# Editing a nanobody against a HicA family toxin

The target was a HicA family toxin from a type II toxin-antitoxin system of Chloroflexota. Its binding site combined loops with neighboring stretches of helix and strand, and presented acidic and basic side chains, small nonpolar surfaces and exposed backbone.

Target sequence: MHVACHGASTKYAELARKLRRLGCYFTRYGAGSHEMWRNPATGKQSPIAYHATKEIGPKLLSRILRQLGIDREDFDQA

Starting nanobody (VHH), 113 residues: QVQLVESGGGLVQPGRSLRLSCAASGYISPSSYIAWYRQAPGKQRELVASIGGSGTTYYADSVKGRFTISRDNGKNTVYLQMNSLKPEDTAVYYCNVPALDYWGQGTQVTVSS

Predicted complex (target, then binder):
Amino acid sequence: MHVACHGASTKYAELARKLRRLGCYFTRYGAGSHEMWRNPATGKQSPIAYHATKEIGPKLLSRILRQLGIDREDFDQA
Amino acid sequence: QVQLVESGGGLVQPGRSLRLSCAASGYISPSSYIAWYRQAPGKQRELVASIGGSGTTYYADSVKGRFTISRDNGKNTVYLQMNSLKPEDTAVYYCNVPALDYWGQGTQVTVSS
């Protein structure tokens, strides 16, 4: 299990764990291997490609957080 | 255990203001989001506003410009200032911490002549 740092990439498992700690949850599968995640605090959703061992780069992470309406500082501290 | 207590509801005339409070007992992570929802009779519960640990806010379109959510630094208390109230704002308002999937008891807001 990797611990995400500021600006660092993140594995799917760590991303999912932090999103759940912030109140987000998986809703359904989308096209391909994408999972649809929802943030009930903002009513927003983001597709997240599932790759069990692949790192999620900083740009993709930033896009996911923006799409969910999550402040990066709150994510990093989760 | 975390308990959430909503207060500040009441009966008011259209155009008036109310301030709701949500006081949490117990630990809530500093990064946690706290949200207000409302549910009118026969309708689904809907998101009204939320605030994150860093102070980032969200408002439903129906309340933008009229409602303001705020969070007291160092306290487990969140407020919803509701200005220019309309009859369609009538509902039970609930405080919620989405990460904990825990709901408060709710406070009734009634806007009527």
């Amino acid at each position: 299990m990797h611990v995400a740092c500021h600006g660092a990439s993140t594995k799917y498992a760590e991303l999912a764990r932090k999103l759940r700690r912030l109140g987000c949850y998986f809703t359904r599968y989308g096209a391909g291997s994408h999972e649809m995640w929802r943030n009930p605090a903002t009513g927003k959703q983001s597709p997240i490609a599932y790759h069990a061992t692949k790192e999620i780069g900083p740009k993709l992470l930033s896009r996911i957080l923006r799409q969910l309406g999550i402040d990066r500082e709150d994510f990093d501290q989760a | 255990q975390v308990q959430l207590v909503e207060s500040g509801g009441g009966l008011v005339q259209p155009g008036r203001s109310l301030r709701l409070s949500c006081a949490a007992s117990g630990y809530i992570s500093p990064s946690s989001y706290i949200a207000w929802y409302r549910q009118a009779p026969g309708k689904q519960r809907e998101l009204v506003a939320s605030i994150g640990g860093s102070g980032t806010t969200y408002y439903a379109d129906s309340v933008k410009g009229r409602f303001t959510i705020s969070r007291d630094n160092g306290k487990n208390t969140v407020y919803l200032q509701m200005n220019s109230l309309k009859p369609e704002d009538t509902a039970v308002y609930y405080c919620n911490v989405p990460a904990l999937d825990y709901w408060g008891q709710g406070t009734q807001v009634t806007v009527s002549s």

Every structure and binding outcome described here was computed, and none was measured. Residues are numbered sequentially along each chain, without an antibody numbering scheme.

The starting binder used its three complementarity-determining regions (CDRs) and part of its framework. In CDR1, Tyr33 lay against target Leu22, Ala41 and Asp74, and Ser31 touched target Asp74. In CDR2, Gly53, Ser54 and Thr56 made hydrogen bonds to the acidic patch formed by target Asp71 and Asp74. Binder Tyr37, Leu47, Ser50, Tyr58 and Pro98 gathered around the target loop from Pro40 to Thr42, while Ala99 in CDR3 met target Leu22. Each mutant was made from the best design so far, called the working design, and compared with it.

## S50R/Y58F

The S50R/Y58F edits were predicted to weaken affinity for the target greatly. In CDR2, binder Ser50 had rested against target Ala41 and hydrogen-bonded to its backbone, while binder Tyr58 had touched target Thr42. The mutant could not be placed reliably, so its contacts were unknown. Arginine may have been too long for the space that serine occupied, but its effect could not be separated from the loss of the tyrosine hydroxyl.

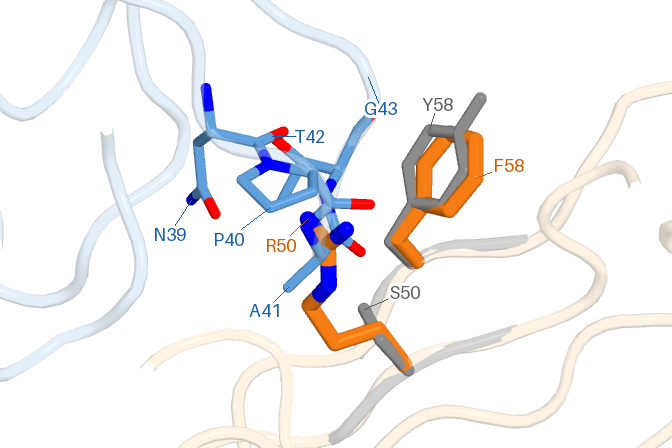
S50R/Y58F is overlaid on the earlier design's pose beside target Asn39 to Gly43, with old side chains in gray, new ones in orange and target residues in blue. In every panel, a dashed line is a polar contact in that particular model; the description keeps to bonds found in a majority of the models.

## Y33L

The Y33L mutant was expected to be far less able to bind the target. Besides packing against target Leu22, Ala41 and Asp74, binder Tyr33 had hydrogen-bonded to the Asp74 side chain and the Asp71 backbone. No dependable binding arrangement emerged with leucine. This side chain is hydrophobic but shorter than tyrosine and has no hydroxyl, so it probably could not serve a surface that mixed polar and nonpolar groups.

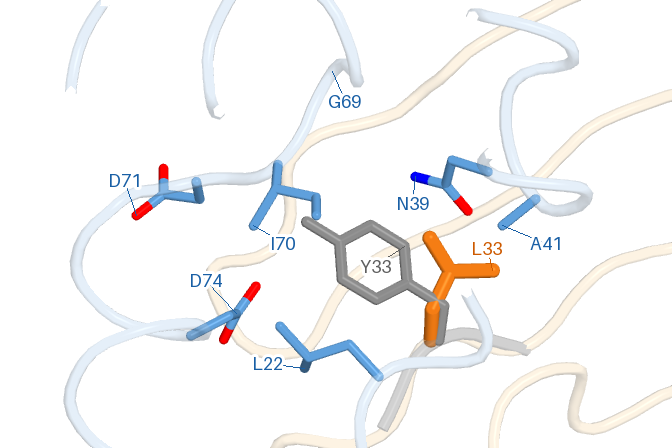
Y33L is overlaid on the earlier design's pose among target Leu22, Ala41, Asp71 and Asp74.

## Y58S

In the Y58S mutant, the binder's modelled hold on the target was weaker. Binder Tyr58 had leaned against target Thr42, whereas serine found no consistent partner. Binder Ser54 also lost its packing against target Asp71. Both serine and tyrosine carry a hydroxyl, so the result suggested that the reach and surface of the ring mattered here.

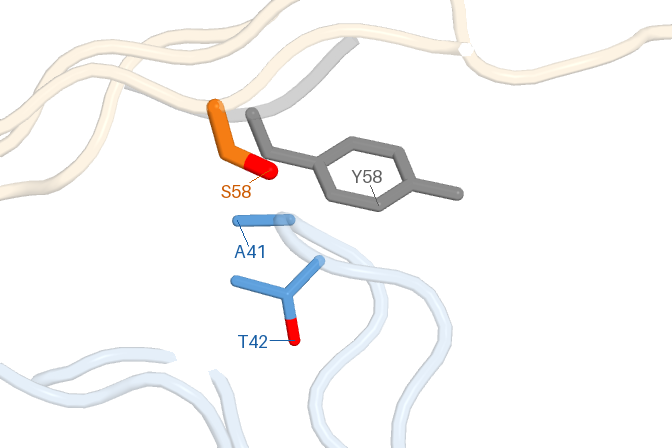
Y58S is shown beside target Ala41 and Thr42.

## T56Q

The T56Q edit left predicted affinity about as it was. Binder Thr56 had hydrogen-bonded to the side chain of target Asp71, and the longer glutamine instead packed against that residue and bonded to its backbone. Binder Tyr33 lost its hydrogen bond to target Asp74. The gains and losses appeared to balance, and the edit was not kept.

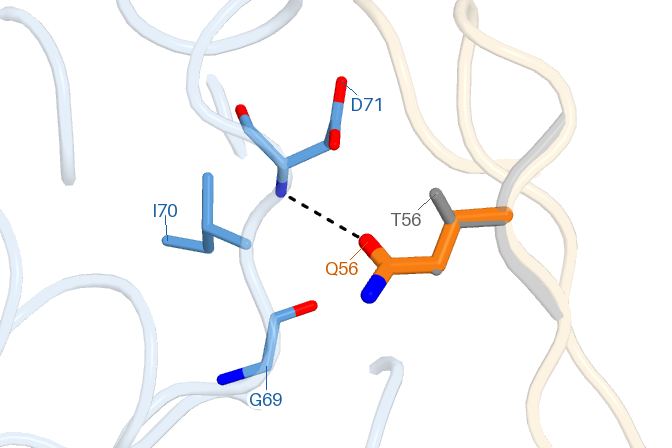
T56Q is shown with target Gly69, Ile70 and Asp71.

## S54G/A99G

The S54G/A99G edits were predicted to leave the binder less able to bind. Binder Ser54 had hydrogen-bonded to target Asp71 and Asp74, and binder Ala99 had touched target Leu22. The mutant's position was too uncertain to assign new contacts. Glycine removed a hydroxyl at one site and a methyl group at the other, and may have loosened both loops, but neither edit could be blamed individually.

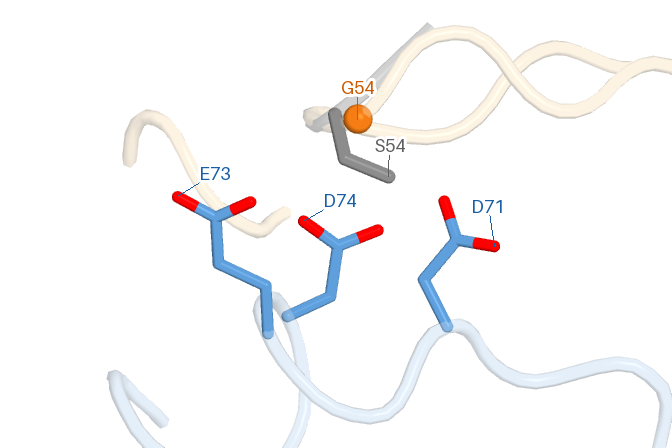
The S54G edit is shown near target Asp71, Glu73 and Asp74.

## G53T

With G53T, the computed hold on the target was weaker. Binder Gly53 had hydrogen-bonded to target Asp74 through its backbone, and threonine used its side chain instead. Binder Ser31 gained packing against target Ala78, and packing against target Asp71 passed from binder Ser54 to Thr56. These contacts did not explain the decline. One possibility was that the loop preferred a backbone shape more accessible to glycine.

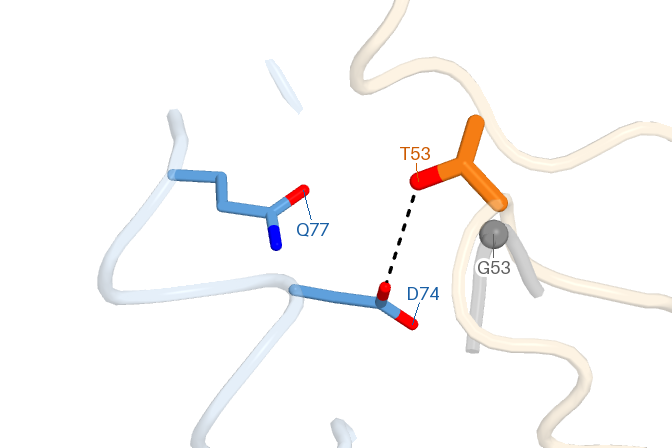
G53T is shown beside target Asp74 and Gln77.

## Y33W/T56R

Together, Y33W/T56R lowered predicted affinity. Binder Tyr33 had bridged target Leu22, Ala41 and the acidic patch, and binder Thr56 had hydrogen-bonded to target Asp71. The mutant gave no trustworthy model of the complex. Tryptophan preserves aromatic character and arginine can complement aspartate, but both are larger than the residues they replaced, and either may have fitted poorly. The starting sequence remained the working design.

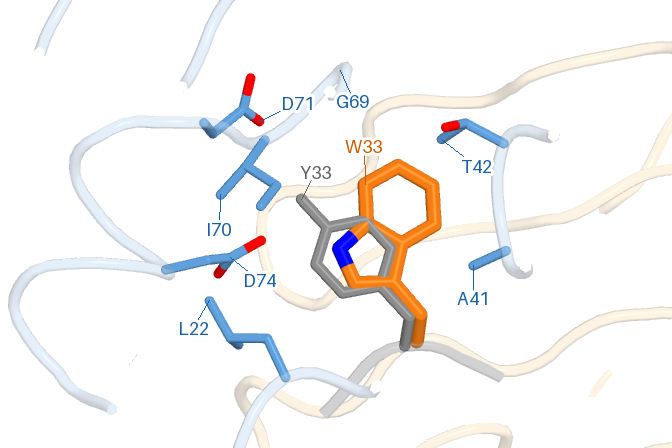
The Y33W edit is shown among target Leu22, Ala41, Thr42, Asp71 and Asp74.

## S29R

The S29R mutant was expected to be better able to bind the target. Ser29 in CDR1 had made no lasting contact, whereas arginine reached target Arg21 and Ala78 and packed against them. Binder Ser54 also gained contact with target Glu73.

The edit brought two positive charges close together, which is ordinarily unfavorable. Arginine, however, has a long aliphatic stem and a flat guanidinium group that both pack well, and the added contact may have outweighed the repulsion. S29R was carried forward into the working design.

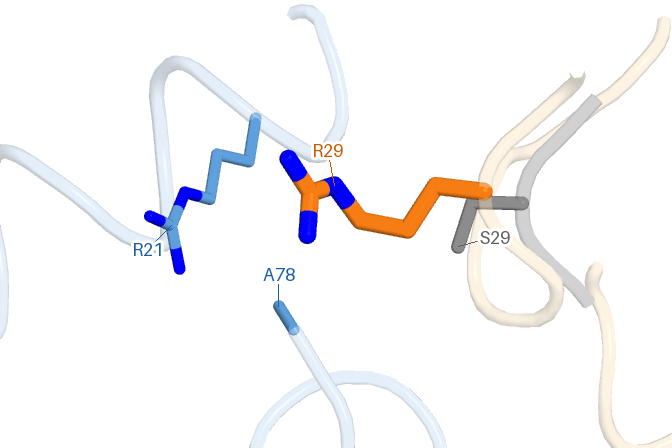
S29R is shown with target Arg21 and Ala78.

## T56S

In the T56S mutant, the predicted hold was essentially unchanged. Binder Thr56 had hydrogen-bonded to target Asp71, while serine packed against that aspartate and bonded to target Asp74. A hydroxyl thus remained engaged with the acidic patch, and the threonine methyl group seemed dispensable. The working design kept threonine.

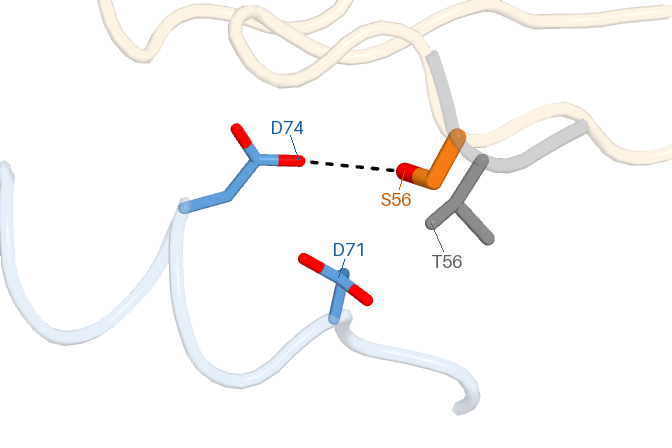
T56S is shown beside target Asp71 and Asp74.

## Y33I

The Y33I edit weakened computed affinity for the target. Isoleucine retained contact with target Ala41 but lost the tyrosine's interactions with target Leu22, Asp71 and Asp74, including the hydrogen bonds. New packing between binder Ala99 and target Arg21 evidently did not compensate. As with leucine, an aliphatic side chain seemed to lack the reach and polar tip needed here.

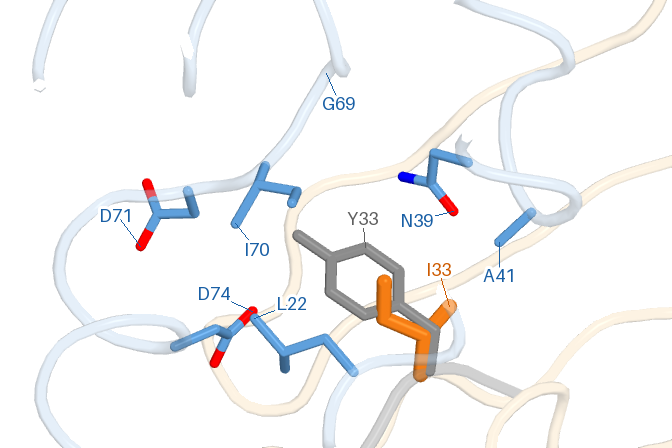
Y33I is shown among target Leu22, Ala41, Asp71 and Asp74.

## S31A

The S31A mutant was predicted to be about as able to bind as the working design. Binder Ser31 had lain against target Asp74 and Gln77, and alanine did the same. This suggested that the position supplied a small packing surface with little need for a hydroxyl. The edit was not adopted.

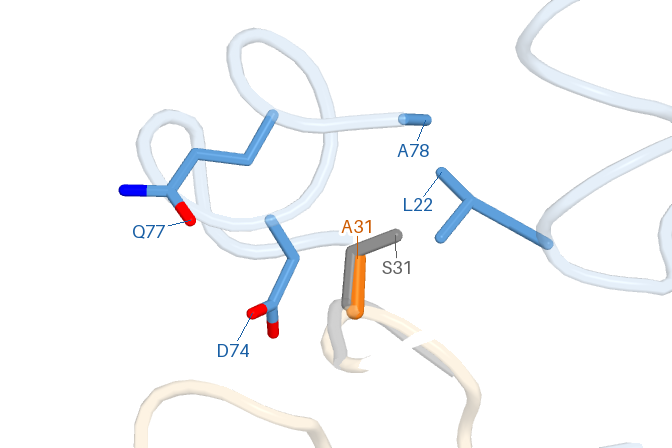
S31A is shown with target Leu22, Asp74, Gln77 and Ala78.

## G52S/T56S

In the G52S/T56S mutant, the modelled hold on the target was much stronger. Binder Gly52 in CDR2 had only grazed target Asp74, but serine hydrogen-bonded to both Asp71 and Asp74. Binder Ser56 preserved the bond that threonine had made to target Asp71. Binder Tyr33 also changed partners: it gave up packing against target Leu22 and Asp74 and its bond to the Asp71 backbone, and instead touched target Thr42 and bonded to Asn39 and the Gly69 backbone.

Because T56S alone had made little difference to the same working design, Ser52 was the likelier source of the gain, although the edits may have cooperated. A serine hydroxyl can donate a hydrogen bond to a nearby carboxylate while adding very little bulk. Both edits joined S29R in the working design.

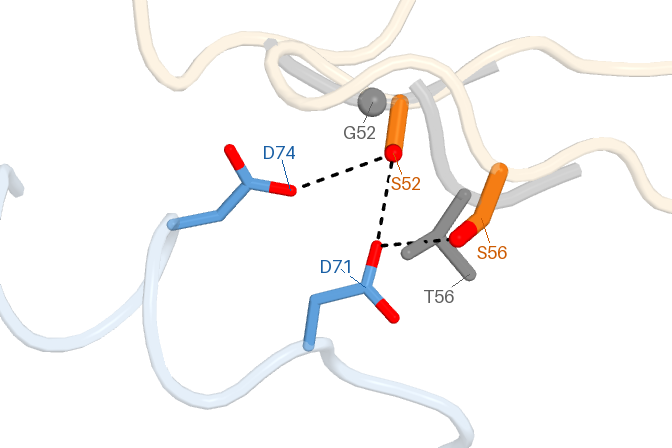
G52S/T56S is shown beside target Asp71 and Asp74.

## R29S/S52G

The R29S/S52G edits sharply reduced predicted affinity. Binder position 29 lost its packing against target Arg21, and position 52 exchanged its hydrogen bonds to the aspartates for a glancing contact with target Asp74. Binder Tyr33 returned to target Leu22, Asp71 and Asp74. This double reversion supported the value of Arg29 and Ser52 together, without showing how much each contributed, and both were retained.

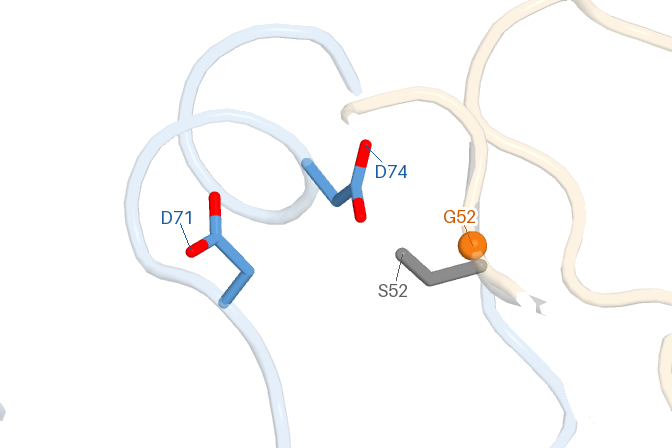
The S52G edit is shown with target Asp71 and Asp74.

## G53A/A99Y

The G53A/A99Y mutant was expected to be less able to bind. In this working design, binder Gly53 only brushed target Asp74, as did alanine. Binder Ala99 had packed against target Leu22, whereas tyrosine merely skimmed target Arg20, Arg21 and Gly23. Binder Arg29 gained a hydrogen bond to the backbone of target Arg21, but binder Ser31 lost target Asp74, and binder Tyr33 lost target Asn39 and Thr42. The large ring may have disturbed the fit, although the loss of glycine could also have contributed.

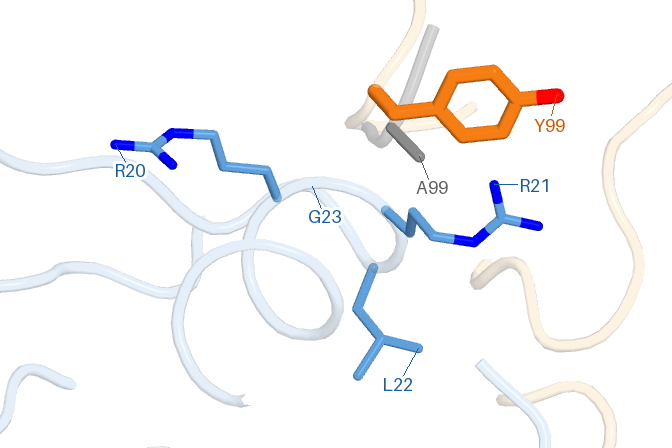
The A99Y edit is shown beside target Arg20, Arg21, Leu22 and Gly23.

## R29L/Y58E

With R29L/Y58E, the computed hold on the target was far weaker. Binder Arg29 had rested against target Arg21, while binder Tyr58 had packed against target Thr42 and Gly69 and hydrogen-bonded to the Gly69 backbone. No reliable placement was found for the mutant. Glutamate removed the ring and may have brought negative charge too near the acidic patch, while leucine shortened the reach of position 29. Either change could have been costly.

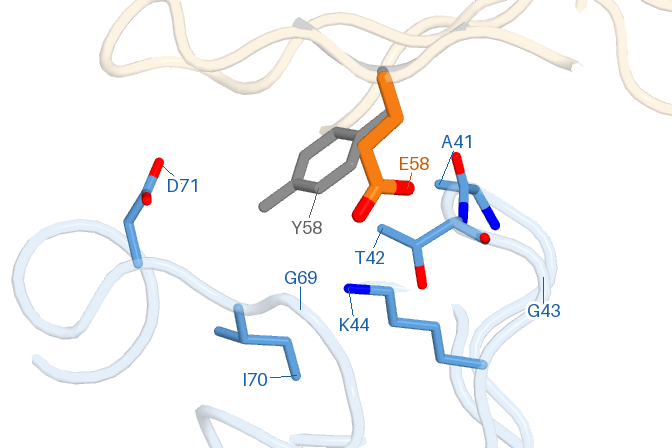
The Y58E edit is overlaid on the earlier design's pose near target Thr42, Lys44, Gly69 and Asp71.

## S52R

The S52R edit was predicted to weaken affinity severely. Binder Ser52 had hydrogen-bonded to target Asp71 and Asp74, and with arginine the complex could not be modelled with confidence. Although a positive charge might seem well suited to these aspartates, charge pairing helps only if the side chain fits. The position probably had room for serine but little more.

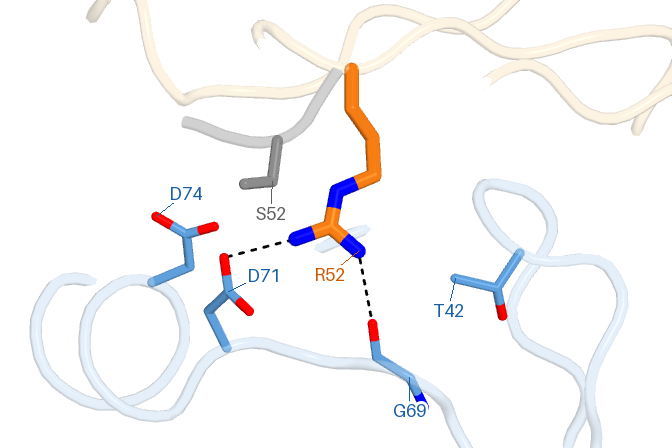
S52R is shown with target Thr42, Gly69, Asp71 and Asp74.

## S56H

The S56H mutant was expected to bind about as well as the working design. Histidine packed against target Asp71 in place of the serine's hydrogen bond. Binder Tyr33 traded target Asn39 and Thr42 for Leu22, binder Ser52 lost its bond to target Asp71, and the backbone of binder Gly53 gained one to target Asp74. These exchanges appeared to offset each other, and the edit was not kept.

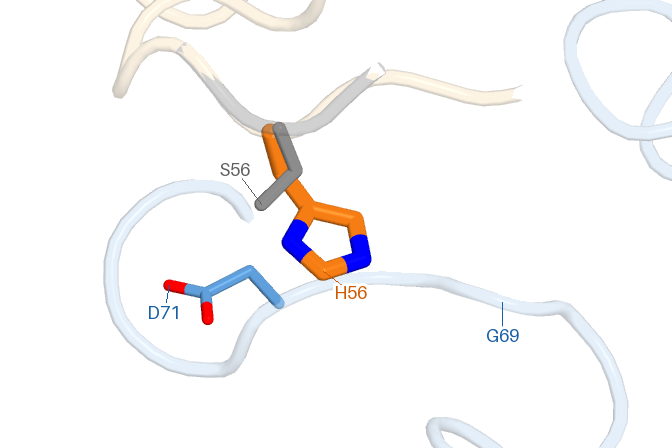
S56H is shown beside target Gly69 and Asp71.

## Y33R

In the Y33R mutant, the modelled hold on the target was far weaker. Binder Tyr33 had lain against target Ala41 and Thr42 and hydrogen-bonded to target Asn39 and the Gly69 backbone. With arginine, the binder's position was too doubtful to identify any contacts. Arginine has length and hydrogen-bond donors, but its flexible, charged side chain was probably a poor substitute for a rigid ring among these uncharged partners.

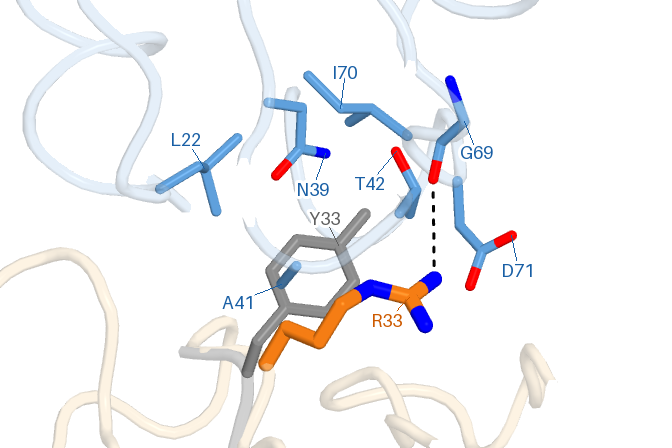
Y33R is shown among target Leu22, Asn39, Ala41, Thr42 and Gly69.

## S31A on the S29R/G52S/T56S background

The S31A edit again left predicted affinity about the same. Both serine and alanine packed against target Asp74, Gln77 and Ala78. Binder Tyr33, Ser52 and Gly53 changed contacts just as they had with S56H, suggesting that the interface could adopt alternative arrangements of similar quality. The working design retained serine.

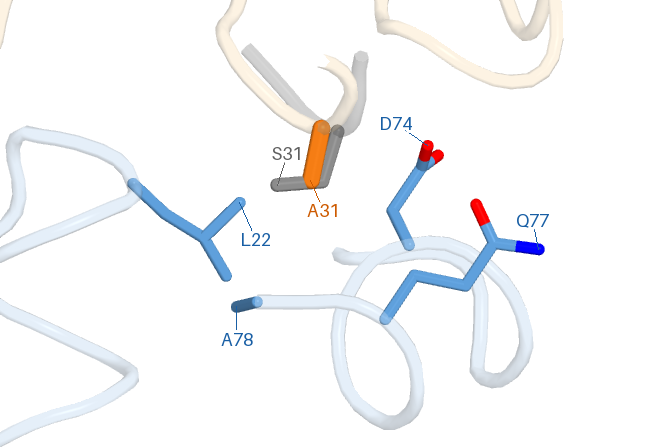
S31A is shown beside target Leu22, Asp74, Gln77 and Ala78.

## The final design: S29R/G52S/T56S

The best design overall carried S29R, G52S and T56S. It was predicted to bind far better than the starting nanobody, and its interface was modelled with moderate confidence.

Final sequence: QVQLVESGGGLVQPGRSLRLSCAASGYIRPSSYIAWYRQAPGKQRELVASISGSGSTYYADSVKGRFTISRDNGKNTVYLQMNSLKPEDTAVYYCNVPALDYWGQGTQVTVSS

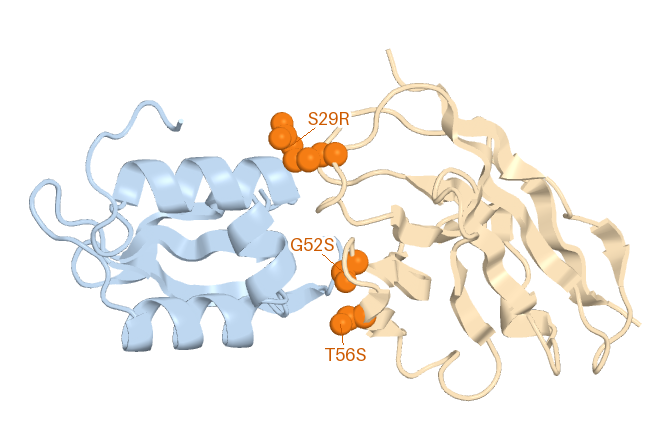
The whole final complex is shown with the target in pale blue, the binder in pale orange and the side chains changed by S29R/G52S/T56S as orange spheres.

## What this target wants from a binder

The predictions favored small hydroxyl-bearing side chains facing target Asp71 and Asp74. Binder Ser52 and Ser54 bonded to both aspartates, and designs fared best with glycine between them. Position 56 was more permissive, with serine, threonine, glutamine and histidine giving similar results where they were compared.

The models also favored tyrosine at binder positions 33 and 58, where the rings packed on the target loop around Ala41 and Thr42 and the hydroxyls reached the Gly69 backbone. Every mutant that replaced either tyrosine fared worse. Binder Tyr37, Leu47, Ser50 and Pro98 met the same loop, although their individual contributions were not tested. On the helical side of the site, arginine was preferred at binder position 29, apparently for its packing against target Arg21 despite the like charge. Serine or alanine sufficed at position 31, and alanine at position 99 supplied a small contact with target Leu22.

The predictions argued against adding arginine simply because the target had an acidic patch. It was very costly at binder positions 33 and 52, and the double mutants carrying it at position 50 or 56 also declined. Close fit and well-placed hydrogen bonds appeared to matter more at this site than opposite charge.